Side-chain replacements in a minibinder against an Actinomycetes acetyltransferase

Target acetyltransferase: MPDEFVVRDAALGDLDSVAEIYAHYVEHSVATFDLEVPGIDAWRDRLAELRAMGWPFLVGMLGERVVGYGYVAPWRTRPAYRHTVESSIYLAPDVRGGGHGRRLLDQLLVAAARNGAHEVVAMVTESGNEASIRVHRAAGFRFVGRLREVGYKHGRWIDVNILQAGLPRGT

Starting 75-residue minibinder: RRRVWPDRKPGTNIVIAHTARGEFPLDFSRLTEEDIRRFARFAFGDDTDDEDEIEEAYLAARALVRYARRTYFGQ

A model of the two together, with the target as the first chain:
């Protein structure tokens, strides 16, 4: 029987797996504009900081394996932005199909809305991420605009698509 | 989840932490461990005597202080 995909809050013990997933995309893609792989202490700090602020950090599981993660973080720091968050979601590179990315993103948006997020922004690079755009649109994101050649990685200039979703109010 | 969010009072070293119990000012020019523990009890604690709950609240407060220091003061 295939393992069921389960979403839960991230724990410290998940962070080695989270870091491994992200490192793949740093090294082998343009899905992130980090050029160097963050160390494990950076992930521990991020988890602690997001939790302290009340923002969700979730993992997706197949059996005992962490196969994806997602979190929201402040979009920008000026106080007027305090109800707007930016989402980040990644799946292990060998996991595809089956709707796992959509399920993870849907639950991330529910958790963000419960904690007071009003709008969510996603930054999705143009090349190598067309599946990501489809997953975001299926979760209710709308296309906002395209920034041309704002990233430089692997010897080329890279566009960024801006997507946005409004979240239901808790009343 | 209860939300705690910091914002810097413009032109000062004061960051206001907005919490479910109200606002708590943190003066980053003279922030002490005692200040952080008072903040922890205000924002993340429930006036408990449980050592594990006190430590958890303190760690959350330190995480928020670290975020604010990096975000507003480049540390």
């Amino acid at each position: 029987m295939p393992d069921e995909f389960v979403v839960r809050d991230a724990a410290l013990g998940d962070l080695d797996s989270v870091a491994e997933i992200y490192a793949h995309y740093v090294e082998h893609s343009v899905a992130t504009f980090d050029l160097e792989v963050p160390g494990i202490d950076a992930w521990r700090d991020r988890l602690a900081e997001l939790r302290a602020m009340g923002w969700p950090f979730l993992v997706g599981m197949l059996g005992e394996r962490v196969v994806g993660y997602g979190y929201v973080a402040p979009w920008r720091t000026r106080p007027a932005y305090r109800h707007t968050v930016e989402s980040s979601i990644y799946l292990a590179p060998d996991v595809r199909g089956g709707g796992h990315g959509r399920r993870l993103l849907d639950q991330l948006l529910v958790a963000a809305a419960r904690n007071g997020a009003h709008e969510v922004v996603a930054m999705v690079t143009e090349s190598g991420n067309e599946a990501s755009i489809r997953v975001h649109r299926a979760a209710g994101f709308r296309f906002v605009g395209r920034l041309r050649e704002v990233g430089y990685k692997h010897g080329r200039w890279i566009d960024v698509n801006i997507l946005q979703a409004g979240l239901p109010r808790g009343t | 989840r209860r939300r705690v969010w910091p914002d810097r009072k413009p032109g000062t070293n004061i960051v206001i932490a907005h919490t479910a119990r109200g606002e708590f000012p943190l003066d980053f020019s003279r922030l002490t461990e005692e200040d952080i523990r008072r903040f922890a009890r205000f924002a993340f604690g429930d006036d408990t005597d449980d050592e594990d709950e006190i430590e958890e609240a303190y760690l959350a407060a330190r995480a928020l202080v670290r975020y604010a220091r990096r975000t507003y003061f480049g540390q």

The site comprised a target helix bearing acidic Asp45 and Glu49 beside nonpolar Ala48, Ala52 and Met53, a stretch from Thr77 to His83, and a patch around Trp55 and Asn115. The binder laid its second helix across the target helix and Thr77, and reached the remainder with its N-terminal loop and first strand. All structures and binding outcomes were computational predictions, untested by experiment. Each mutant was compared with the reference, the best design up to that point. Replacements were always in the binder.

Replacing Gly45 with Asp, Tyr67 with Arg and Thr71 with Arg gave a mutant predicted to bind far more weakly. Tyr67 had rested against target Glu49 and Met53, and Thr71 against target Thr77, while Gly45 had no lasting contact. The mutant could not be placed reliably, possibly because arginine covered the methionine less well than an aromatic ring.

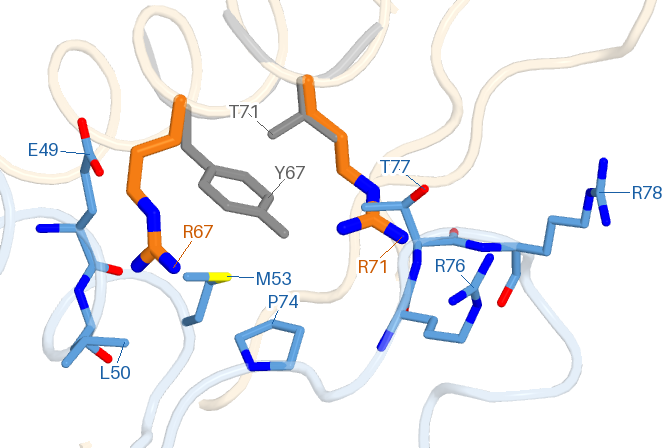
Tyr67 to Arg and Thr71 to Arg are overlaid on the reference pose near target Glu49, Met53 and Thr77, with old side chains gray, new ones orange and target residues blue. In every panel, a dashed line is a polar contact in that particular model; the text goes by what most predictions agree on, which may be fewer bonds.

Ala60 to Arg with Tyr72 to Ile was inferior by the score. Ala60 had only grazed target Ala52, whereas arginine hydrogen-bonded to the backbone of target Arg51. Farther along the second helix, isoleucine lost the tyrosine's packing on target Thr77 and its hydrogen bond to that backbone, which may have outweighed the gain.

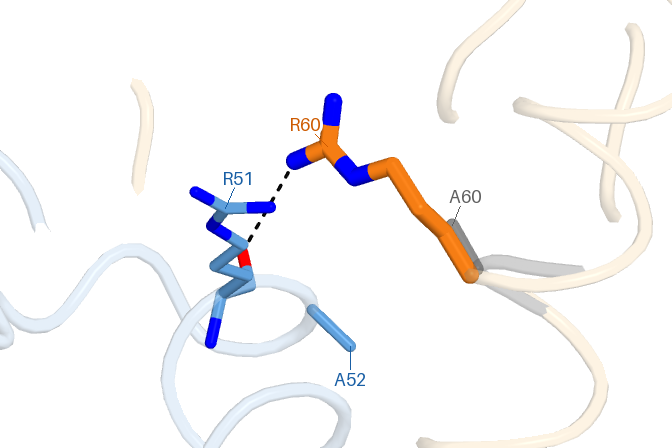
Ala60 to Arg is shown beside target Arg51 and Ala52.

Arg66 to Tyr with Tyr67 to Glu made predicted binding much weaker, and no dependable pose emerged. Arg66 had formed salt bridges with target Asp45 and Glu49. Removing its positive charge and adding a negative one next door probably set up repulsion with this acidic patch.

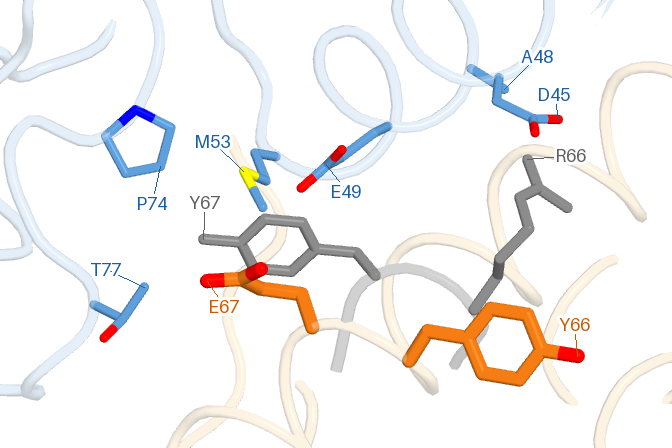
Arg66 to Tyr and Tyr67 to Glu appear with target Asp45, Glu49 and Met53.

The mutant combining Arg1 to Lys, Arg3 to Ser and Phe44 to Ala was far inferior by the score, and its placement was uncertain. Arg1 had paired with target Asp9, and Phe44, in the first helix, had touched target Ala52. Arg3 had lain against target Trp55 and Asn115 while hydrogen-bonding to target His83 and the Arg82 backbone. Serine and alanine were probably too short to keep such contacts.

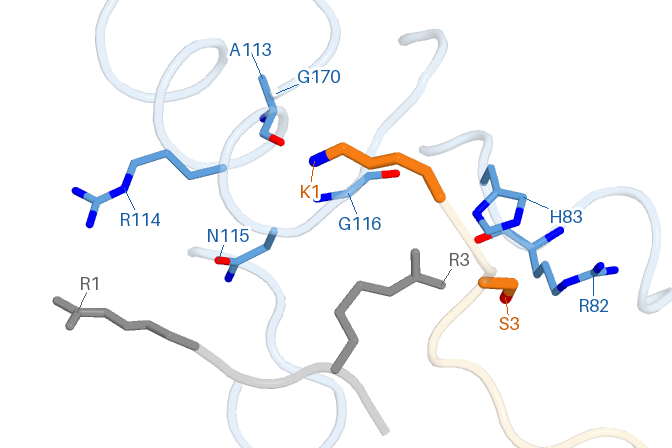
Arg3 to Ser and Arg1 to Lys are overlaid on the reference pose near target Arg82, His83 and Asn115.

With Arg1 to Phe, Arg3 to Trp and Tyr72 to His, the binder was predicted to bind far more weakly. No trustworthy complex was obtained. The rings removed two positive charges from the N-terminal loop and presumably could not reproduce its polar contacts, while histidine offered target Thr77 a smaller surface.

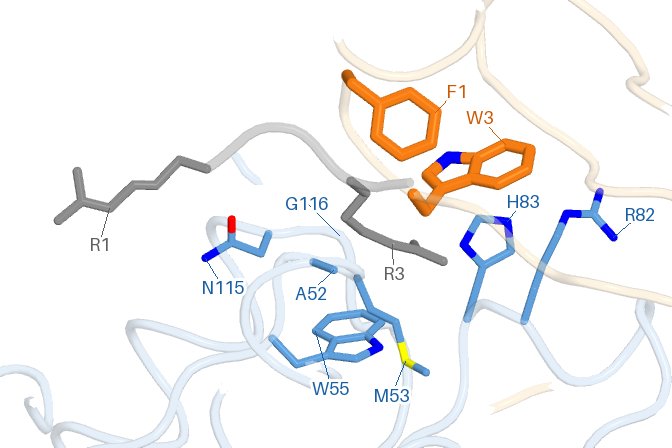
Arg3 to Trp and Arg1 to Phe are shown near target Trp55, Arg82 and Asn115.

Val4 to Thr with Asp7 to Glu proved inferior by the score. Residue 4 kept its main-chain hydrogen bond to the backbone of target Met53, and residue 7, in the first strand, stayed against target Pro79. The contacts did not explain the decline.

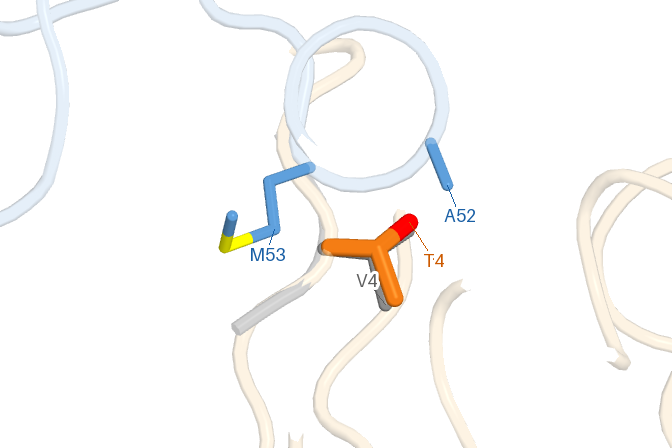
Val4 to Thr appears beside target Ala52 and Met53.

Asp7 to Glu with Thr71 to Val was predicted to bind more tightly, and this mutant became the reference. The two positions still met target Pro79 and Thr77, respectively. Valine has a methyl in place of threonine's hydroxyl, which may have suited the nonpolar part of target Thr77. Glu7 had now appeared in both a loss and a gain, suggesting that its companion mattered, but neither replacement was tested alone.

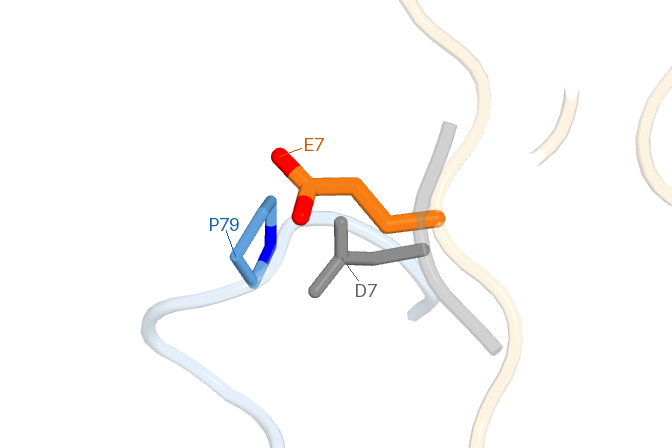
Asp7 to Glu is shown against target Pro79.

Together, Glu7 to Ile, Leu64 to Val and Arg70 to Lys were far inferior by the score. Yet Ile7 reached target Arg82 as well as Pro79, Val64 settled on target Ala52 where leucine had only brushed Ala52 and Met53, and Lys70 preserved the salt bridge to target Glu49. These contacts gave no clear reason for so large a loss.

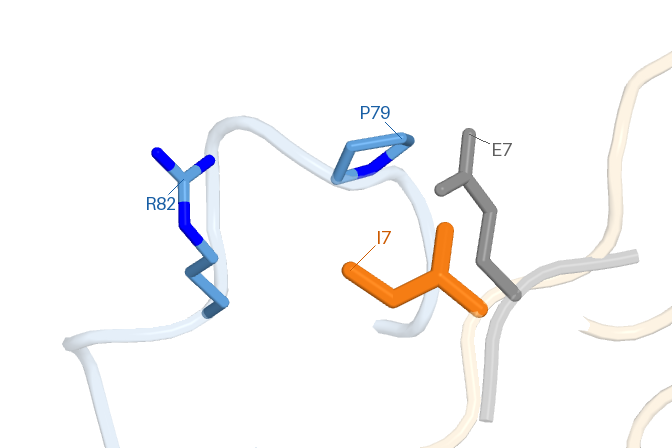
Glu7 to Ile appears with target Pro79 and Arg82.

Predicted binding was much weaker after Arg2 to Lys and Arg70 to Pro, with no reliable pose. Arg2 had merely skimmed target Met53 and Gly54. Proline seemed the likelier cause, since it cannot form a salt bridge with target Glu49 and lacks the amide hydrogen that sustains a helix.

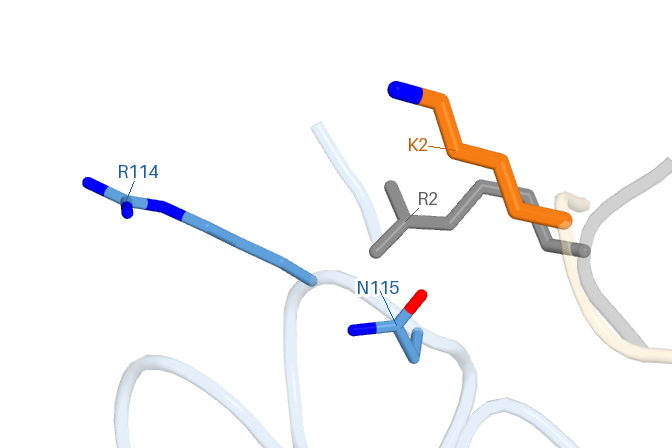
Arg2 to Lys is shown near target Arg114 and Asn115.

Trp5 to Ser, Ser29 to Gly and Tyr67 to Ala yielded a mutant far inferior by the score, whose position on the target was unresolved. Trp5 had covered target Pro79 and Arg82, and Tyr67 target Glu49 and Met53, whereas Ser29 lay in a loop without a steady partner. Losing two large rings probably stripped packing surface from both parts of the interface.

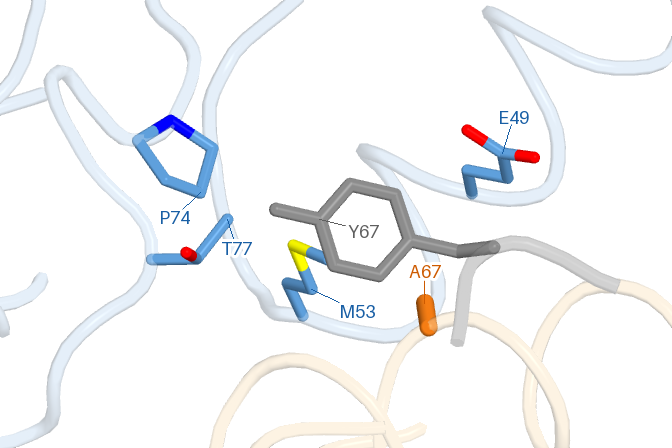
Tyr67 to Ala appears with target Glu49, Met53, Pro74 and Thr77.

The mutant carrying Arg2 to Phe, Glu7 to Thr and Tyr72 to Glu was predicted to bind far more weakly. Residue 2 remained marginal, and Thr7 still met target Pro79. Glu72 scarcely reached target Thr77, on which the tyrosine had rested, suggesting that a flexible acid was a poor substitute for the ring.

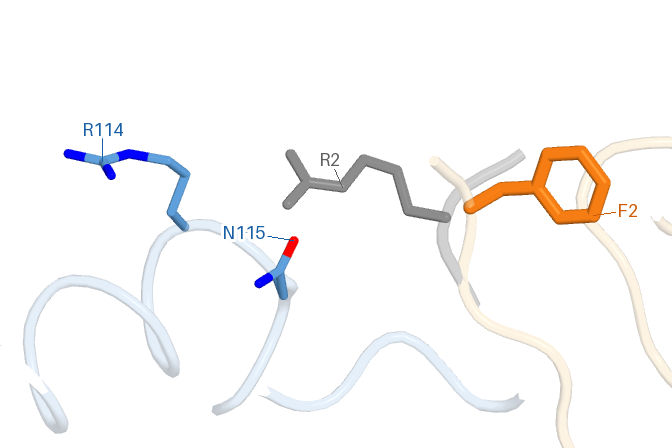
Arg2 to Phe is shown near target Arg114 and Asn115.

Glu7 to Pro with Tyr72 to Arg was far inferior by the score and gave no credible arrangement. The original residues had contacted target Pro79 and Thr77. Proline may have distorted the first strand, while position 72 again exchanged a ring for a charge.

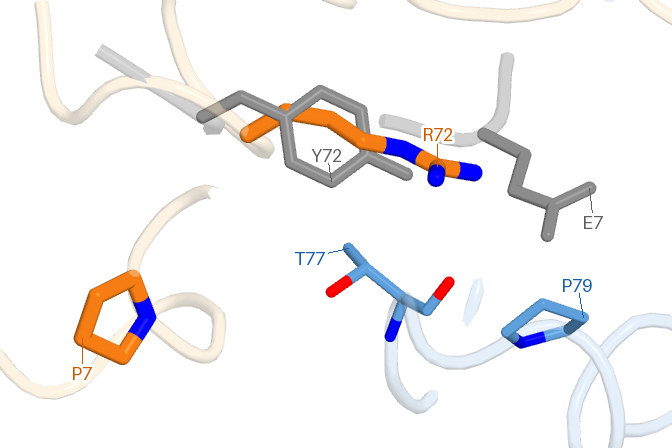
Tyr72 to Arg and Glu7 to Pro are overlaid on the reference pose beside target Thr77 and Pro79.

Pro6 to Ile, Leu64 to Ile and Tyr72 to Phe produced a mutant superior by the score, and all three were carried into the new reference. Ile64 packed against target Ala52 and Met53, which leucine had hardly reached. Ile6 lightly touched target Thr77, whereas proline had had no stable contact. Phe72 stayed on that threonine, so the hydroxyl appeared dispensable. A closer nonpolar fit plausibly helped, although the contributions could not be separated.

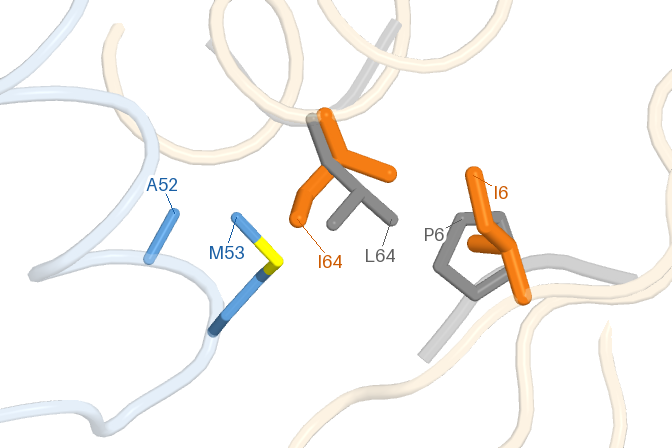
Leu64 to Ile and Pro6 to Ile are shown with target Ala52 and Met53.

Tyr67 to Phe with Val71 to Arg sharply weakened predicted binding. Phe67 still lay on target Glu49 and Met53, and Arg71 on target Thr77, so the contacts left the loss unexplained. Either the missing hydroxyl or the bulky new charge could have been responsible.

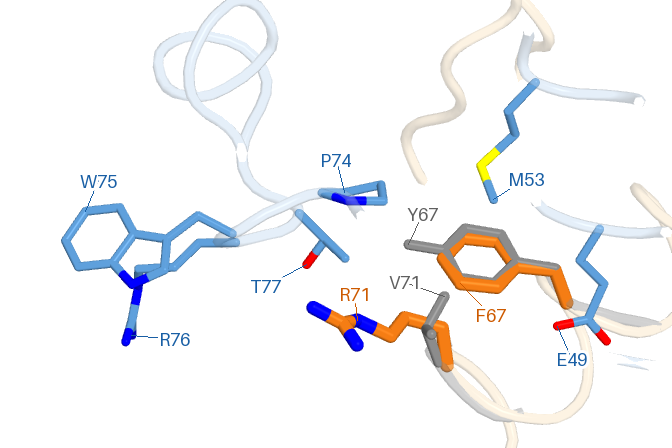
Tyr67 to Phe and Val71 to Arg appear with target Glu49, Met53 and Thr77.

Arg3 to Ile, Ile64 to Tyr and Arg66 to Asp left the design far inferior by the score and without a convincing pose. In the reference, Arg66 paired with target Asp45, which aspartate would be expected to repel. Tyrosine may have crowded target Ala52 and Met53, and an isoleucine side chain could not replace the hydrogen bond from Arg3 to the backbone of target Arg82.

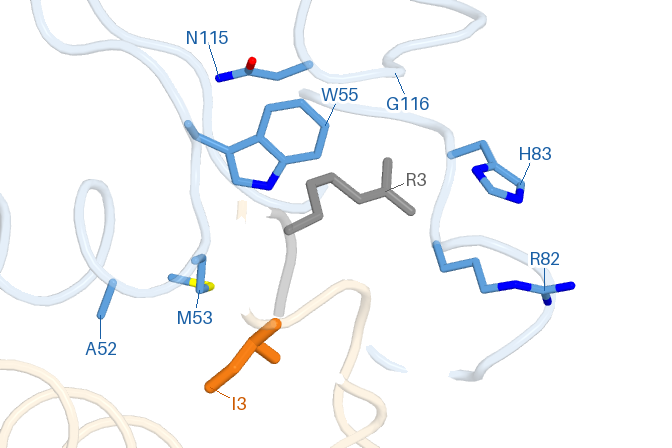
Arg3 to Ile is overlaid on the reference pose near target Trp55, Arg82 and Asn115.

Arg3 to Asn with Arg66 to Leu was predicted to bind much more weakly. Asn3 remained against target Trp55 and Asn115, but hydrogen-bonded to the backbone of target Asn115 instead of Arg82. Leu66 gave up the packing and salt bridge with target Asp45 and only grazed target Glu49, consistent with a preference for positive charge there.

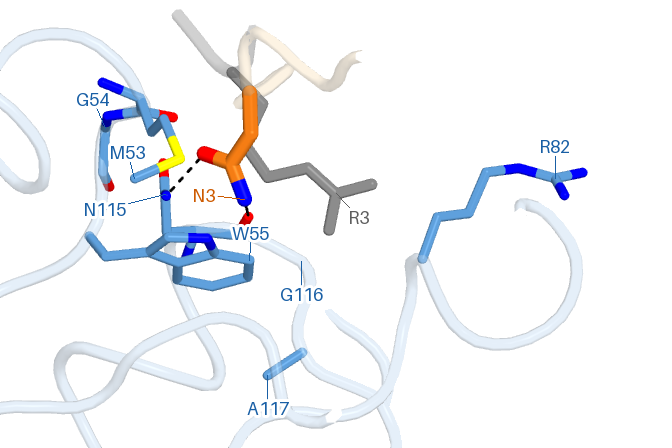
Arg3 to Asn is shown among target Trp55, Arg82 and Asn115.

Combining Arg3 to Phe, Val4 to Trp and Arg66 to Lys gave a mutant inferior by the score. Phe3 lay against target Trp55 and Arg82 without arginine's hydrogen bond. Trp4 lost the backbone bond to target Met53, and binder Ile64 also lost contact with that methionine. Lys66 kept the salt bridge to target Asp45, which may have limited the decline.

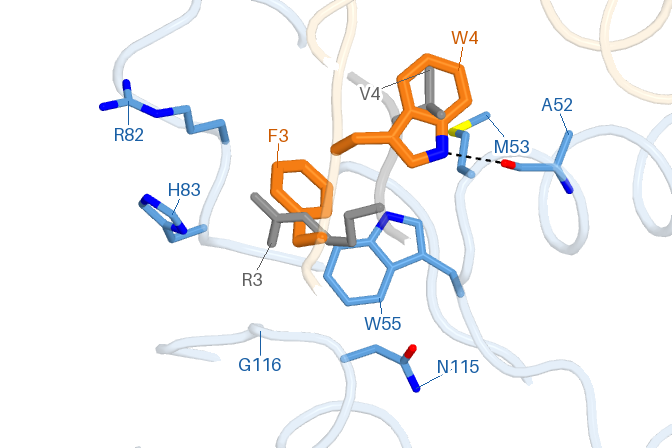
Arg3 to Phe and Val4 to Trp appear with target Met53, Trp55 and Arg82.

Ala63 to Gly, Ile64 to Val and Arg66 to Lys led to far weaker predicted binding and an undetermined pose. Ala63 had fitted against target Ala48 and Glu49, and Ile64 against target Ala52 and Met53. Since Lys66 had reached target Asp45 in the preceding mutant, the likelier causes were reduced nonpolar surface and glycine's tendency to loosen a helix.

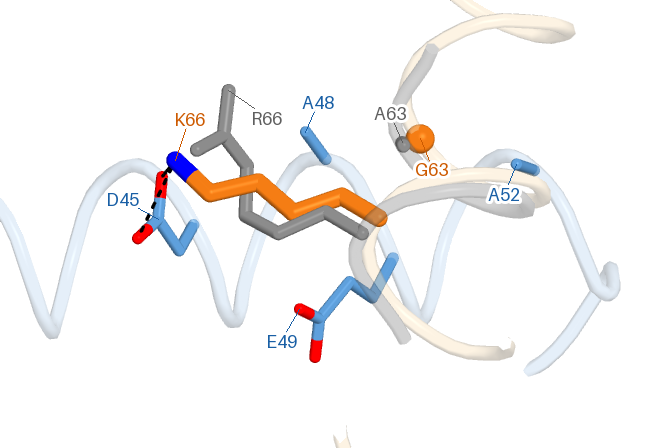
Arg66 to Lys and Ala63 to Gly are shown with target Asp45, Ala48, Glu49 and Ala52.

The best design overall carried Pro6 to Ile, Asp7 to Glu, Leu64 to Ile, Thr71 to Val and Tyr72 to Phe. It was predicted to bind far more tightly than the starting design, with a confidently modelled interface.

Its sequence: RRRVWIERKPGTNIVIAHTARGEFPLDFSRLTEEDIRRFARFAFGDDTDDEDEIEEAYLAARAIVRYARRVFFGQ

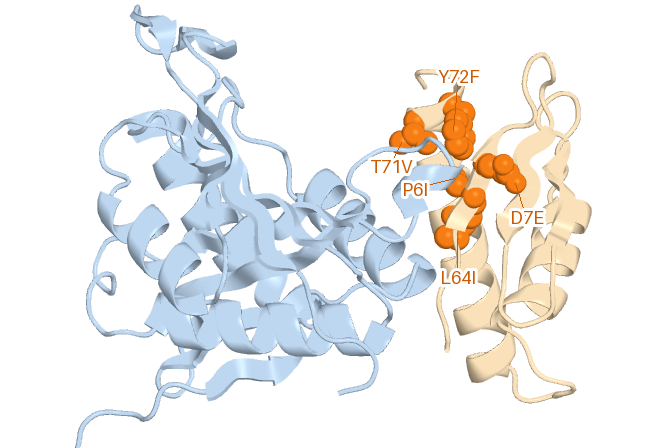
The whole complex is shown with the target pale blue, the binder pale orange and the side chains that differ from the start as orange spheres.

The predictions favored a second helix that matched both the charged and nonpolar parts of the site. Positive Arg66 and Arg70 faced target Asp45 and Glu49. Small Ala63, branched Ile64 and aromatic Tyr67 covered target Ala48, Glu49, Ala52 and Met53, assisted by Phe44 from the first helix, while compact Val71 and an aromatic ring at 72 met target Thr77. Near the N terminus, the favored arrangement had Arg3 lying on target Trp55 and Asn115 and bonding to the backbone of target Arg82, Val4 holding the backbone of target Met53, and Trp5 and Glu7 resting on target Pro79.

Because replacements always came in groups, the preferences at single positions remained inferences. The predictions disfavored mutants that replaced Arg3 or Tyr67, removed the positive charge at 66, shrank the side chains at 5, 44, 63 or 64, put a charge at 71 or 72, or introduced proline at 7 or 70. They favored keeping the charged anchors while making modest changes to the side chains packed around them.